Engineer: The target is a carrier domain-containing protein from Mycobacteriales.

Target sequence: MGSTNDAVTNIVIDELELEETIDSVDVDADLIDEYEADSLGLIQVLARLNKEIGVKIPRDQAGGLTTIRKIWDRVNTDLVASAS

Starting nanobody sequence: QVQLVESGGGLVQSGDSLRLSCTASGRTSGIFLMGWYRQAPGKRRELVADILINGDAEYADSVKGRFTISRDNTKDTVYLQMNSLKPEDTAVYYCNAGDLRDGAEYWGKGTQVTVSS

This is the structural model for those sequences.
């Protein structure tokens, strides 16, 4: 759980070029409103989740994944589903 | 709130080409997915093609190799180049857009494409 969440968080910080660390970033903050993410940046985060973690979120289900915690929850749900 | 306006439809002959355009206006900063659906009389609306804001496109099998979707993010505009048109492509073509913030979906009013043999 924590190491997967750390990997997701690092992808978000790196791709969106946030001036944060894993320990400083607000995982409940709206990435668009609080961190000024745009749609391209968030779509690129999802592409890296597929490439680096192996979780492919369908493009029609990407709407609303606008905080790090929501992305964690979706990734962890999908990893559990793929392991069964 | 987002508004989608289609253009470029018309009547053409089998084998001809058409290019559809769809421009989004309003609160477009959250739009991440745009595309085209079509509906022929008596049939269900079906996806033709869609494209993510990063340029990643998908196509229905029935149009692969004939249709090309592209987008110009500076104009919030998506294009559908339709080549080698067949009578089976006759339909109303609807622009569709998805918003990342809340998953809202927006639809245009549609543009008629008619392909005669």
């Amino acid at each position: 759980m924590g190491s997967t969440n750390d990997a997701v968080t690092n992808i978000v910080i790196d791709e969106l070029e946030l001036e944060e660390t894993i320990d400083s970033v607000d995982v409940d903050a709206d990435l668009i409103d609080e961190y000024e993410a745009d749609s391209l940046g968030l779509i690129q985060v999802l592409a890296r989740l597929n490439k680096e973690i192996g979780v492919k979120i369908p493009r029609d289900q990407a709407g609303g994944l606008t905080t790090i915690r929501k992305i964690w929850d979706r990734v962890n749900t999908d990893l559990v589903a793929s392991a069964s | 709130q987002v508004q989608l306006v289609e253009s470029g439809g018309g009547l053409v002959q089998s084998g001809d080409s058409l290019r559809l355009s769809c421009t989004a206006s309003g609160r477009t900063s959250g739009i991440f997915l745009m595309g085209w659906y079509r509906q022929a009389p008596g049939k269900r609306r079906e996806l033709v093609a869609d494209i993510l804001i990063n340029g990643d496109a998908e196509y229905a099998d029935s149009v692969k190799g004939r249709f090309t979707i592209s987008r110009d993010n500076t104009k919030d505009t998506v294009y559908l180049q339709m080549n080698s048109l067949k009578p089976e492509d006759t339909a109303v073509y609807y622009c569709n857009a998805g918003d990342l913030r809340d998953g809202a979906e927006y639809w245009g009013k549609g543009t008629q494409v008619t392909v005669s043999s």

Analyst: All structures and binding outcomes here are predictions, with no measurements behind them.

Engineer: Numbering each chain sequentially, what does G98→Q in the binder's CDR3 do?

Analyst: It is predicted to improve binding. Glycine has no lasting contact, whereas glutamine rests against target D60 and hydrogen bonds to its backbone. Binder F32 also gains contact with target G63, and binder L33 with target D60. The added polar side chain probably helps by reaching across a gap. Q98 is carried forward.

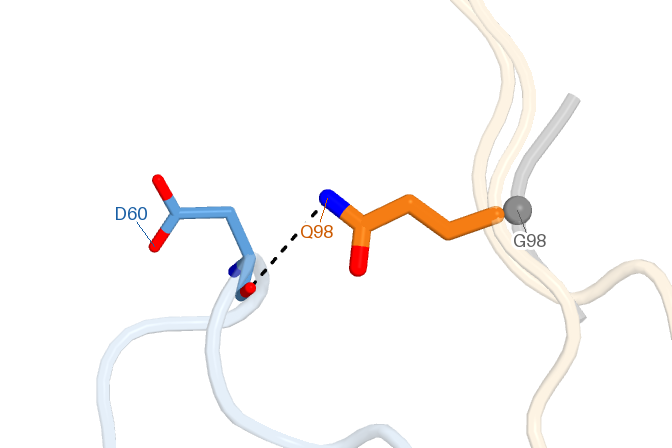
G98→Q beside target D60, with the old residue in gray, the new one in orange and target residues in blue. Each close-up shows one of several predicted models, with close polar atoms joined by dashes; only those that persist from model to model count as bonds in the text.

Engineer: What about E58→Y + R101→P, in CDR2 and CDR3?

Analyst: The pair is computed to be strongly unfavorable. Binder E58 forms a salt bridge with target R59, while binder R101 pairs with target D33 and lies against target I32. Both charges disappear, and proline restricts the loop. No reliable binding arrangement emerges, so these are only likely causes. Neither substitution is kept.

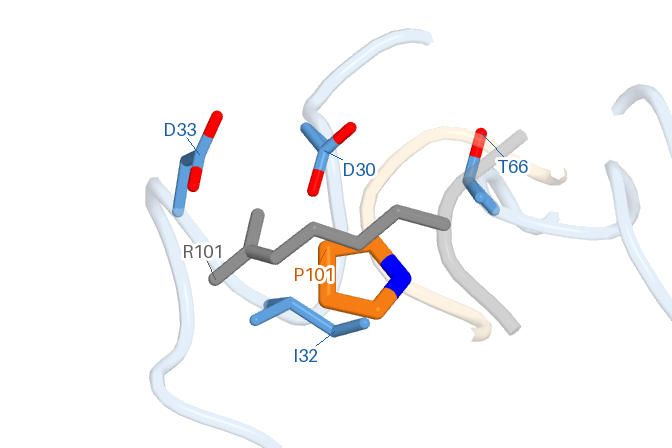
R101→P with target D30, I32, D33 and T66.

Engineer: How does G30→S + L52→P fare, in CDR1 and CDR2?

Analyst: It is predicted to impair binding severely and is dropped. Binder G30 only grazes target S39, but binder L52 sits against target I43 and R59. Proline could remove that packing and distort CDR2, though the new complex is too uncertain to show it, and serine may contribute.

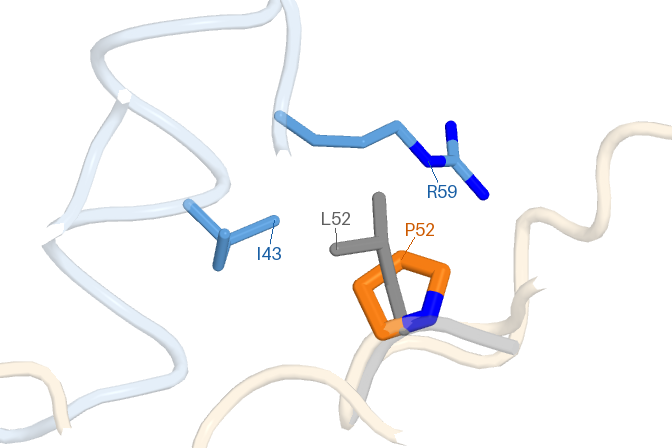
L52→P with target I43 and R59.

Engineer: And I31→F + L100→F, in CDR1 and CDR3?

Analyst: This design is predicted to be advantageous. Binder position 31 makes no stable contact with either side chain. At binder position 100, leucine touches target S39 and L42; phenylalanine keeps those, adds I43, L46 and A62, and preserves the backbone hydrogen bond to target G64. Fuller coverage of this largely hydrophobic patch is the likeliest explanation, although neither substitution is tested alone. Both join Q98 in the best design so far.

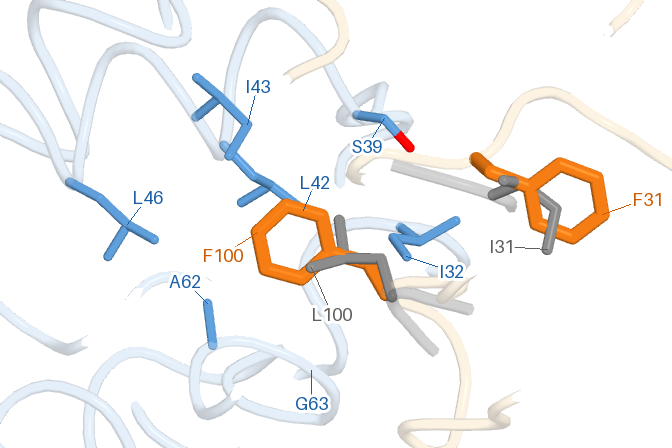
I31→F + L100→F with target residues including S39, L42, I43, L46 and A62.

Engineer: What happens with L33→S + L52→S, in CDR1 and CDR2?

Analyst: They are predicted to be very damaging. Binder L33 leans on target R59 and D60, and binder L52 on target I43 and R59. Small, polar serines probably cannot replace that nonpolar surface, but the binder can no longer be placed with confidence. Both leucines stay.

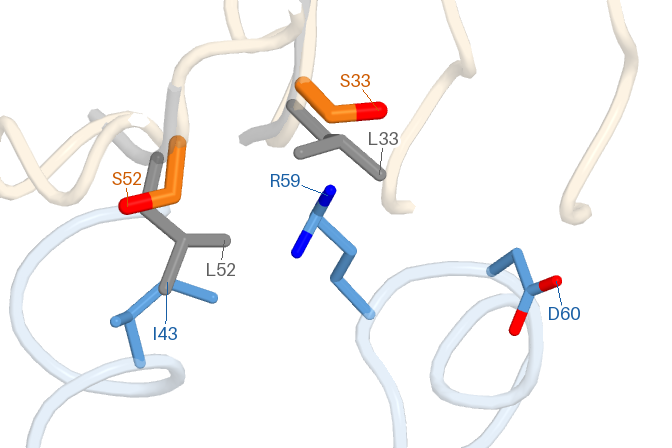
L33→S + L52→S with target I43, R59 and D60.

Engineer: What does I53→R do in CDR2?

Analyst: It is computed to be highly unfavorable. Isoleucine fits against target S39, L40 and I43, while arginine merely brushes S39. Binder F100 also loses target I43, and new contacts from binder F32, D50 and N54 do not compensate. A long, charged side chain seems poorly suited to this mostly nonpolar helix face, so I53 remains.

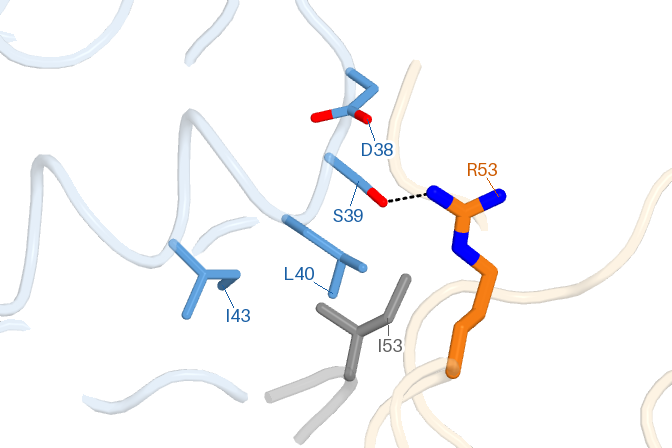
I53→R with target D38, S39, L40 and I43.

Engineer: How about D99→G + G103→R, both in CDR3?

Analyst: The combination is predicted to impair binding and is set aside. Binder position 99 skims target G63 either way, and the new arginine settles against target G64. However, binder F32 loses target G63, and binder I53 loses target S39 and L40. Moving a flexible glycine within CDR3 may shift how the other loops sit.

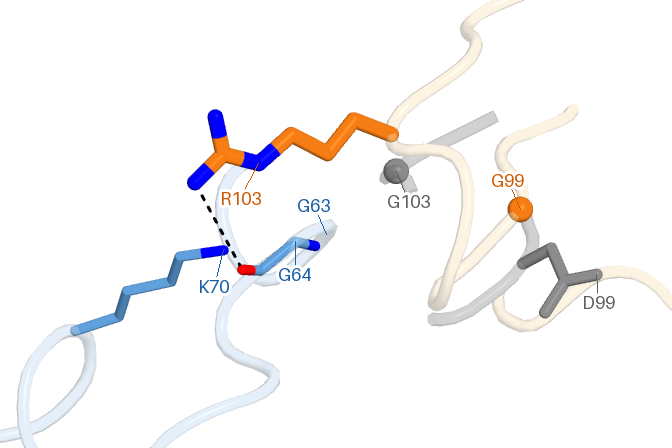
D99→G + G103→R with target G63, G64 and K70.

Engineer: And R101→S + G103→S in the same loop?

Analyst: That is computed to be unfavorable, and neither is retained. Binder R101 gives up its salt bridge to target D33 and its packing with target I32, while binder position 103 loses its faint contact with target G63 and G64. Neither serine engages the target consistently. The missing arginine is plausibly the larger cost.

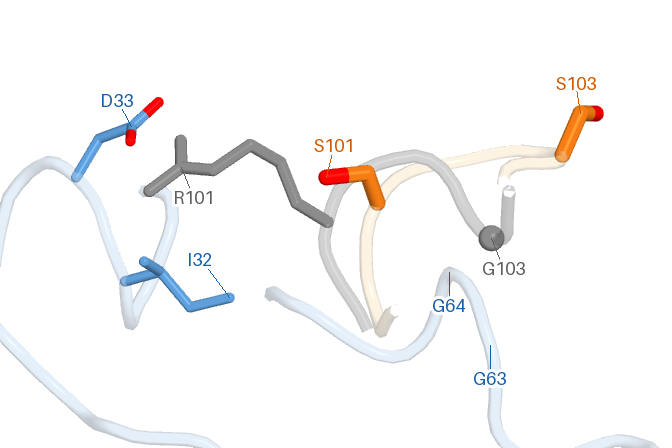
R101→S + G103→S with target I32, D33, G63 and G64.

Engineer: What comes of L33→F in CDR1?

Analyst: It is predicted to be damaging, so leucine stays. Phenylalanine contacts target R59 and D60 as leucine does, and binder Y37 and Q98 make hydrogen bonds to target D60. Yet binder I53 loses target S39 and L40, and binder F100 loses target I43. The bulkier ring may tilt the binder away from the helix.

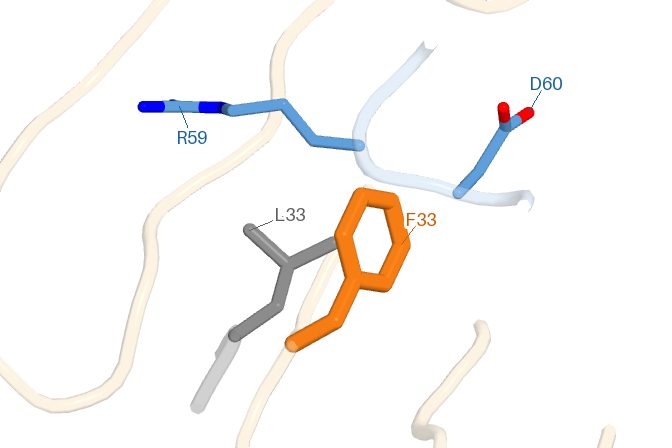
L33→F with target R59 and D60.

Engineer: What about D56→P + E58→D in CDR2?

Analyst: Together they are predicted to impair binding greatly and are discarded. Proline keeps the backbone hydrogen bond to target R59 but loses the salt bridge. Binder D58 still packs and pairs with that arginine, using a shorter side chain. Binder D50 and N54 gain contacts, but binder I53 loses target S39 and L40, and binder F100 loses target I43. The geometry around target R59 may therefore determine how the rest of the binder sits.

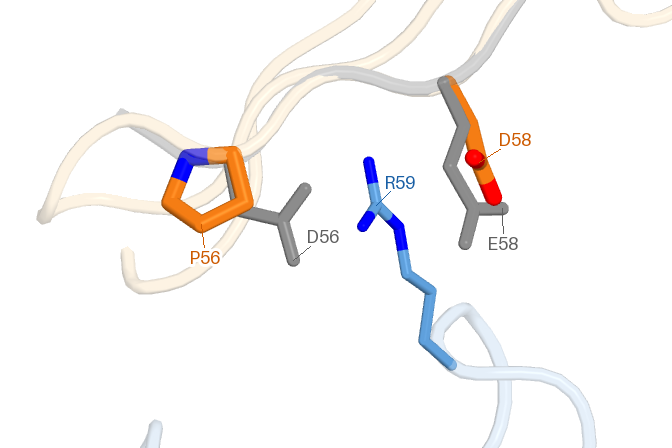
D56→P + E58→D near target R59, with the old binder superimposed on the new pose.

Engineer: How does I53→L compare with the best design so far?

Analyst: It is computed to be unfavorable and is not adopted. Of target S39, L40 and I43, leucine holds only L40, and binder F32 and F100 both lose target I43. Leucine matches isoleucine in size and is also hydrophobic, so the position of the branch appears to matter.

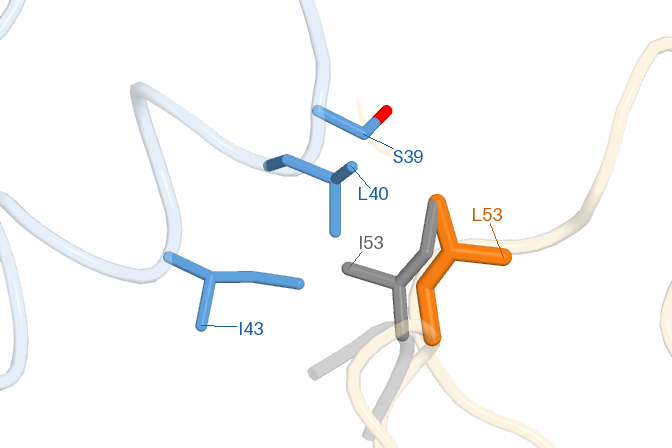
I53→L with target S39, L40 and I43.

Engineer: And I53→E?

Analyst: Glutamate is predicted to impair binding. The isoleucine's packing dwindles to a light touch on target S39, and binder L52 and F100 lose target I43, despite gains by binder F32, D50 and N54. With both charges and leucine disfavored, this site seems to need isoleucine's shape as well as its nonpolar character. I53 is retained.

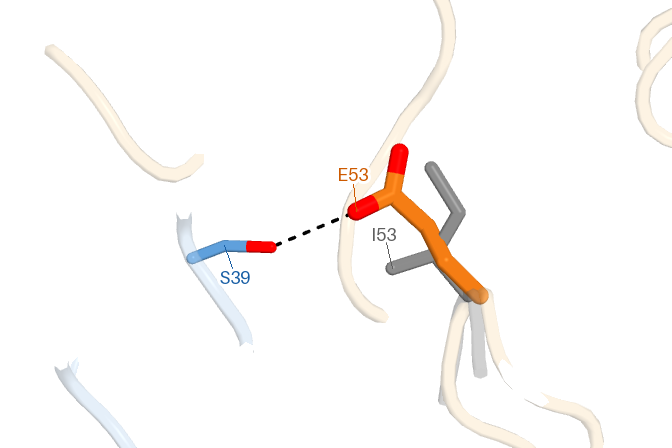
I53→E near target S39, with the old binder superimposed on the new pose.

Engineer: What do F32→Y + D99→S do, in CDR1 and CDR3?

Analyst: They are computed to be favorable. Tyrosine keeps phenylalanine's contacts with target I43, A62 and G63 and adds hydrogen bonds to the backbone of target R59, A62 and G63. Binder position 99 stays peripheral, now skimming target G64 as well as G63. The tyrosine hydroxyl probably helps by satisfying exposed loop backbone, though removing the aspartate's charge could also matter. Both enter the best design so far.

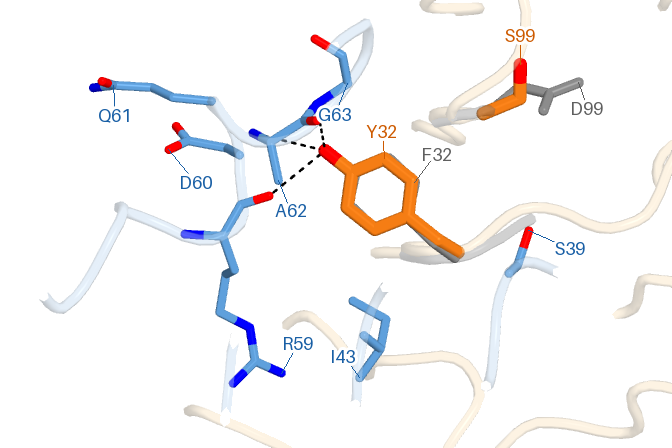
F32→Y + D99→S with target S39, I43 and the loop from R59 to G63.

Engineer: From there, what about Y32→Q + G103→S, in CDR1 and CDR3?

Analyst: This is predicted to be severely damaging and is not carried forward. Glutamine contacts target S39 in place of all the tyrosine's packing and hydrogen bonds. Binder S103 grazes target G63 and T66, where glycine grazes G63 and G64. Binder L33, I53 and F100 also lose contacts, although binder Y37, N54 and Q98 gain some. A polar tip without the ring seems insufficient at position 32, though serine may share the blame.

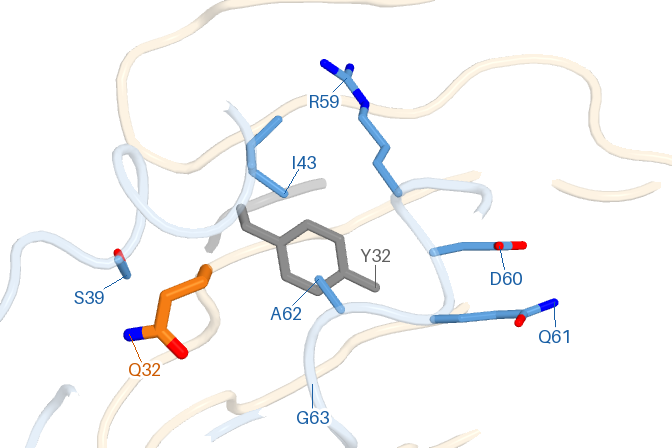
Y32→Q with target S39, I43 and the loop from R59 to G63.

Engineer: What does A57→P do in CDR2?

Analyst: It is predicted to be tolerated, with essentially no change. Alanine and proline both make only marginal contact with target R59, and the backbone apparently accommodates the ring. With no clear gain, A57 stays.

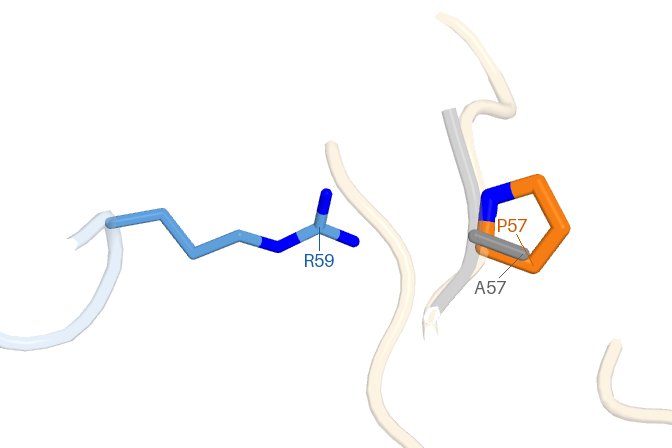
A57→P with target R59.

Engineer: And N54→D + A57→P in that loop?

Analyst: The pair is computed to be about neutral and is not kept. Binder N54 lightly touches target L40 and I43; aspartate does likewise and also brushes target Q44. Binder position 57 remains at the fringe of target R59. Such slight contacts probably leave little to gain or lose.

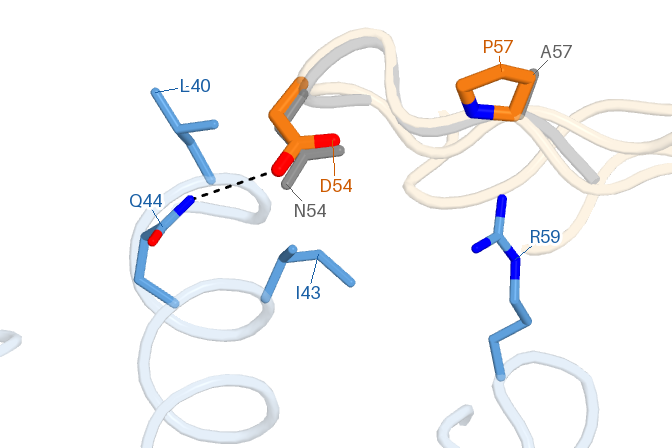
N54→D + A57→P with target L40, I43, Q44 and R59.

Engineer: Which design is best overall?

Analyst: The one carrying I31→F + F32→Y + G98→Q + D99→S + L100→F. It is predicted to improve binding greatly over the start, with moderate confidence in the modelled interface.

Final sequence: QVQLVESGGGLVQSGDSLRLSCTASGRTSGFYLMGWYRQAPGKRRELVADILINGDAEYADSVKGRFTISRDNTKDTVYLQMNSLKPEDTAVYYCNAQSFRDGAEYWGKGTQVTVSS

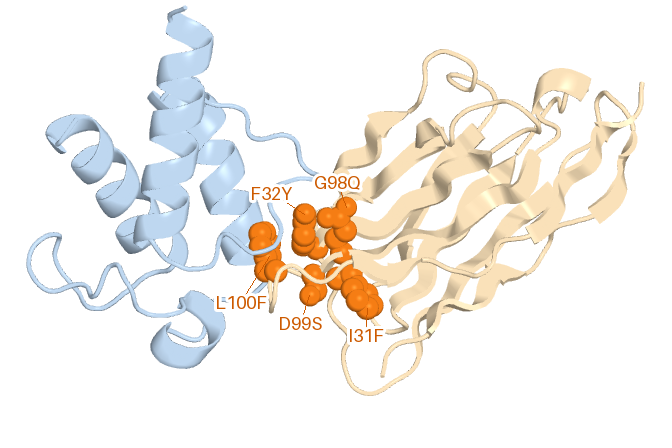
The whole final complex, with the target in pale blue, the binder in pale orange and side chains that differ from the start as orange spheres.

Engineer: What does this target want from a binder?

Analyst: The predictions favor aromatic residues where the target's helix meets its loop. Binder F100 covers target S39, L42, I43, L46 and A62, while binder Y32 combines ring packing with hydrogen bonds to the loop backbone. Around them, aliphatic side chains are preferred: binder L33 against target R59 and D60, binder L52 against target I43 and R59, and binder I53 against target S39 and L40.

They also favor matched charges, with binder D50, D56 and E58 around target R59, and binder R101 opposite target D33. Binder Q98 is computed to help, but its contact with target D60 is not a steady feature of the final interface.

Binder positions 54 and 57 accept the substitutions tried. The predictions argue against charge or altered branching at 53 and extra bulk at 33. From paired substitutions, they also discourage removing the ring at 32, the leucines at 33 and 52, or the salt bridges. New contacts elsewhere are not expected to rescue a design that loses much of its packing on the target's helix.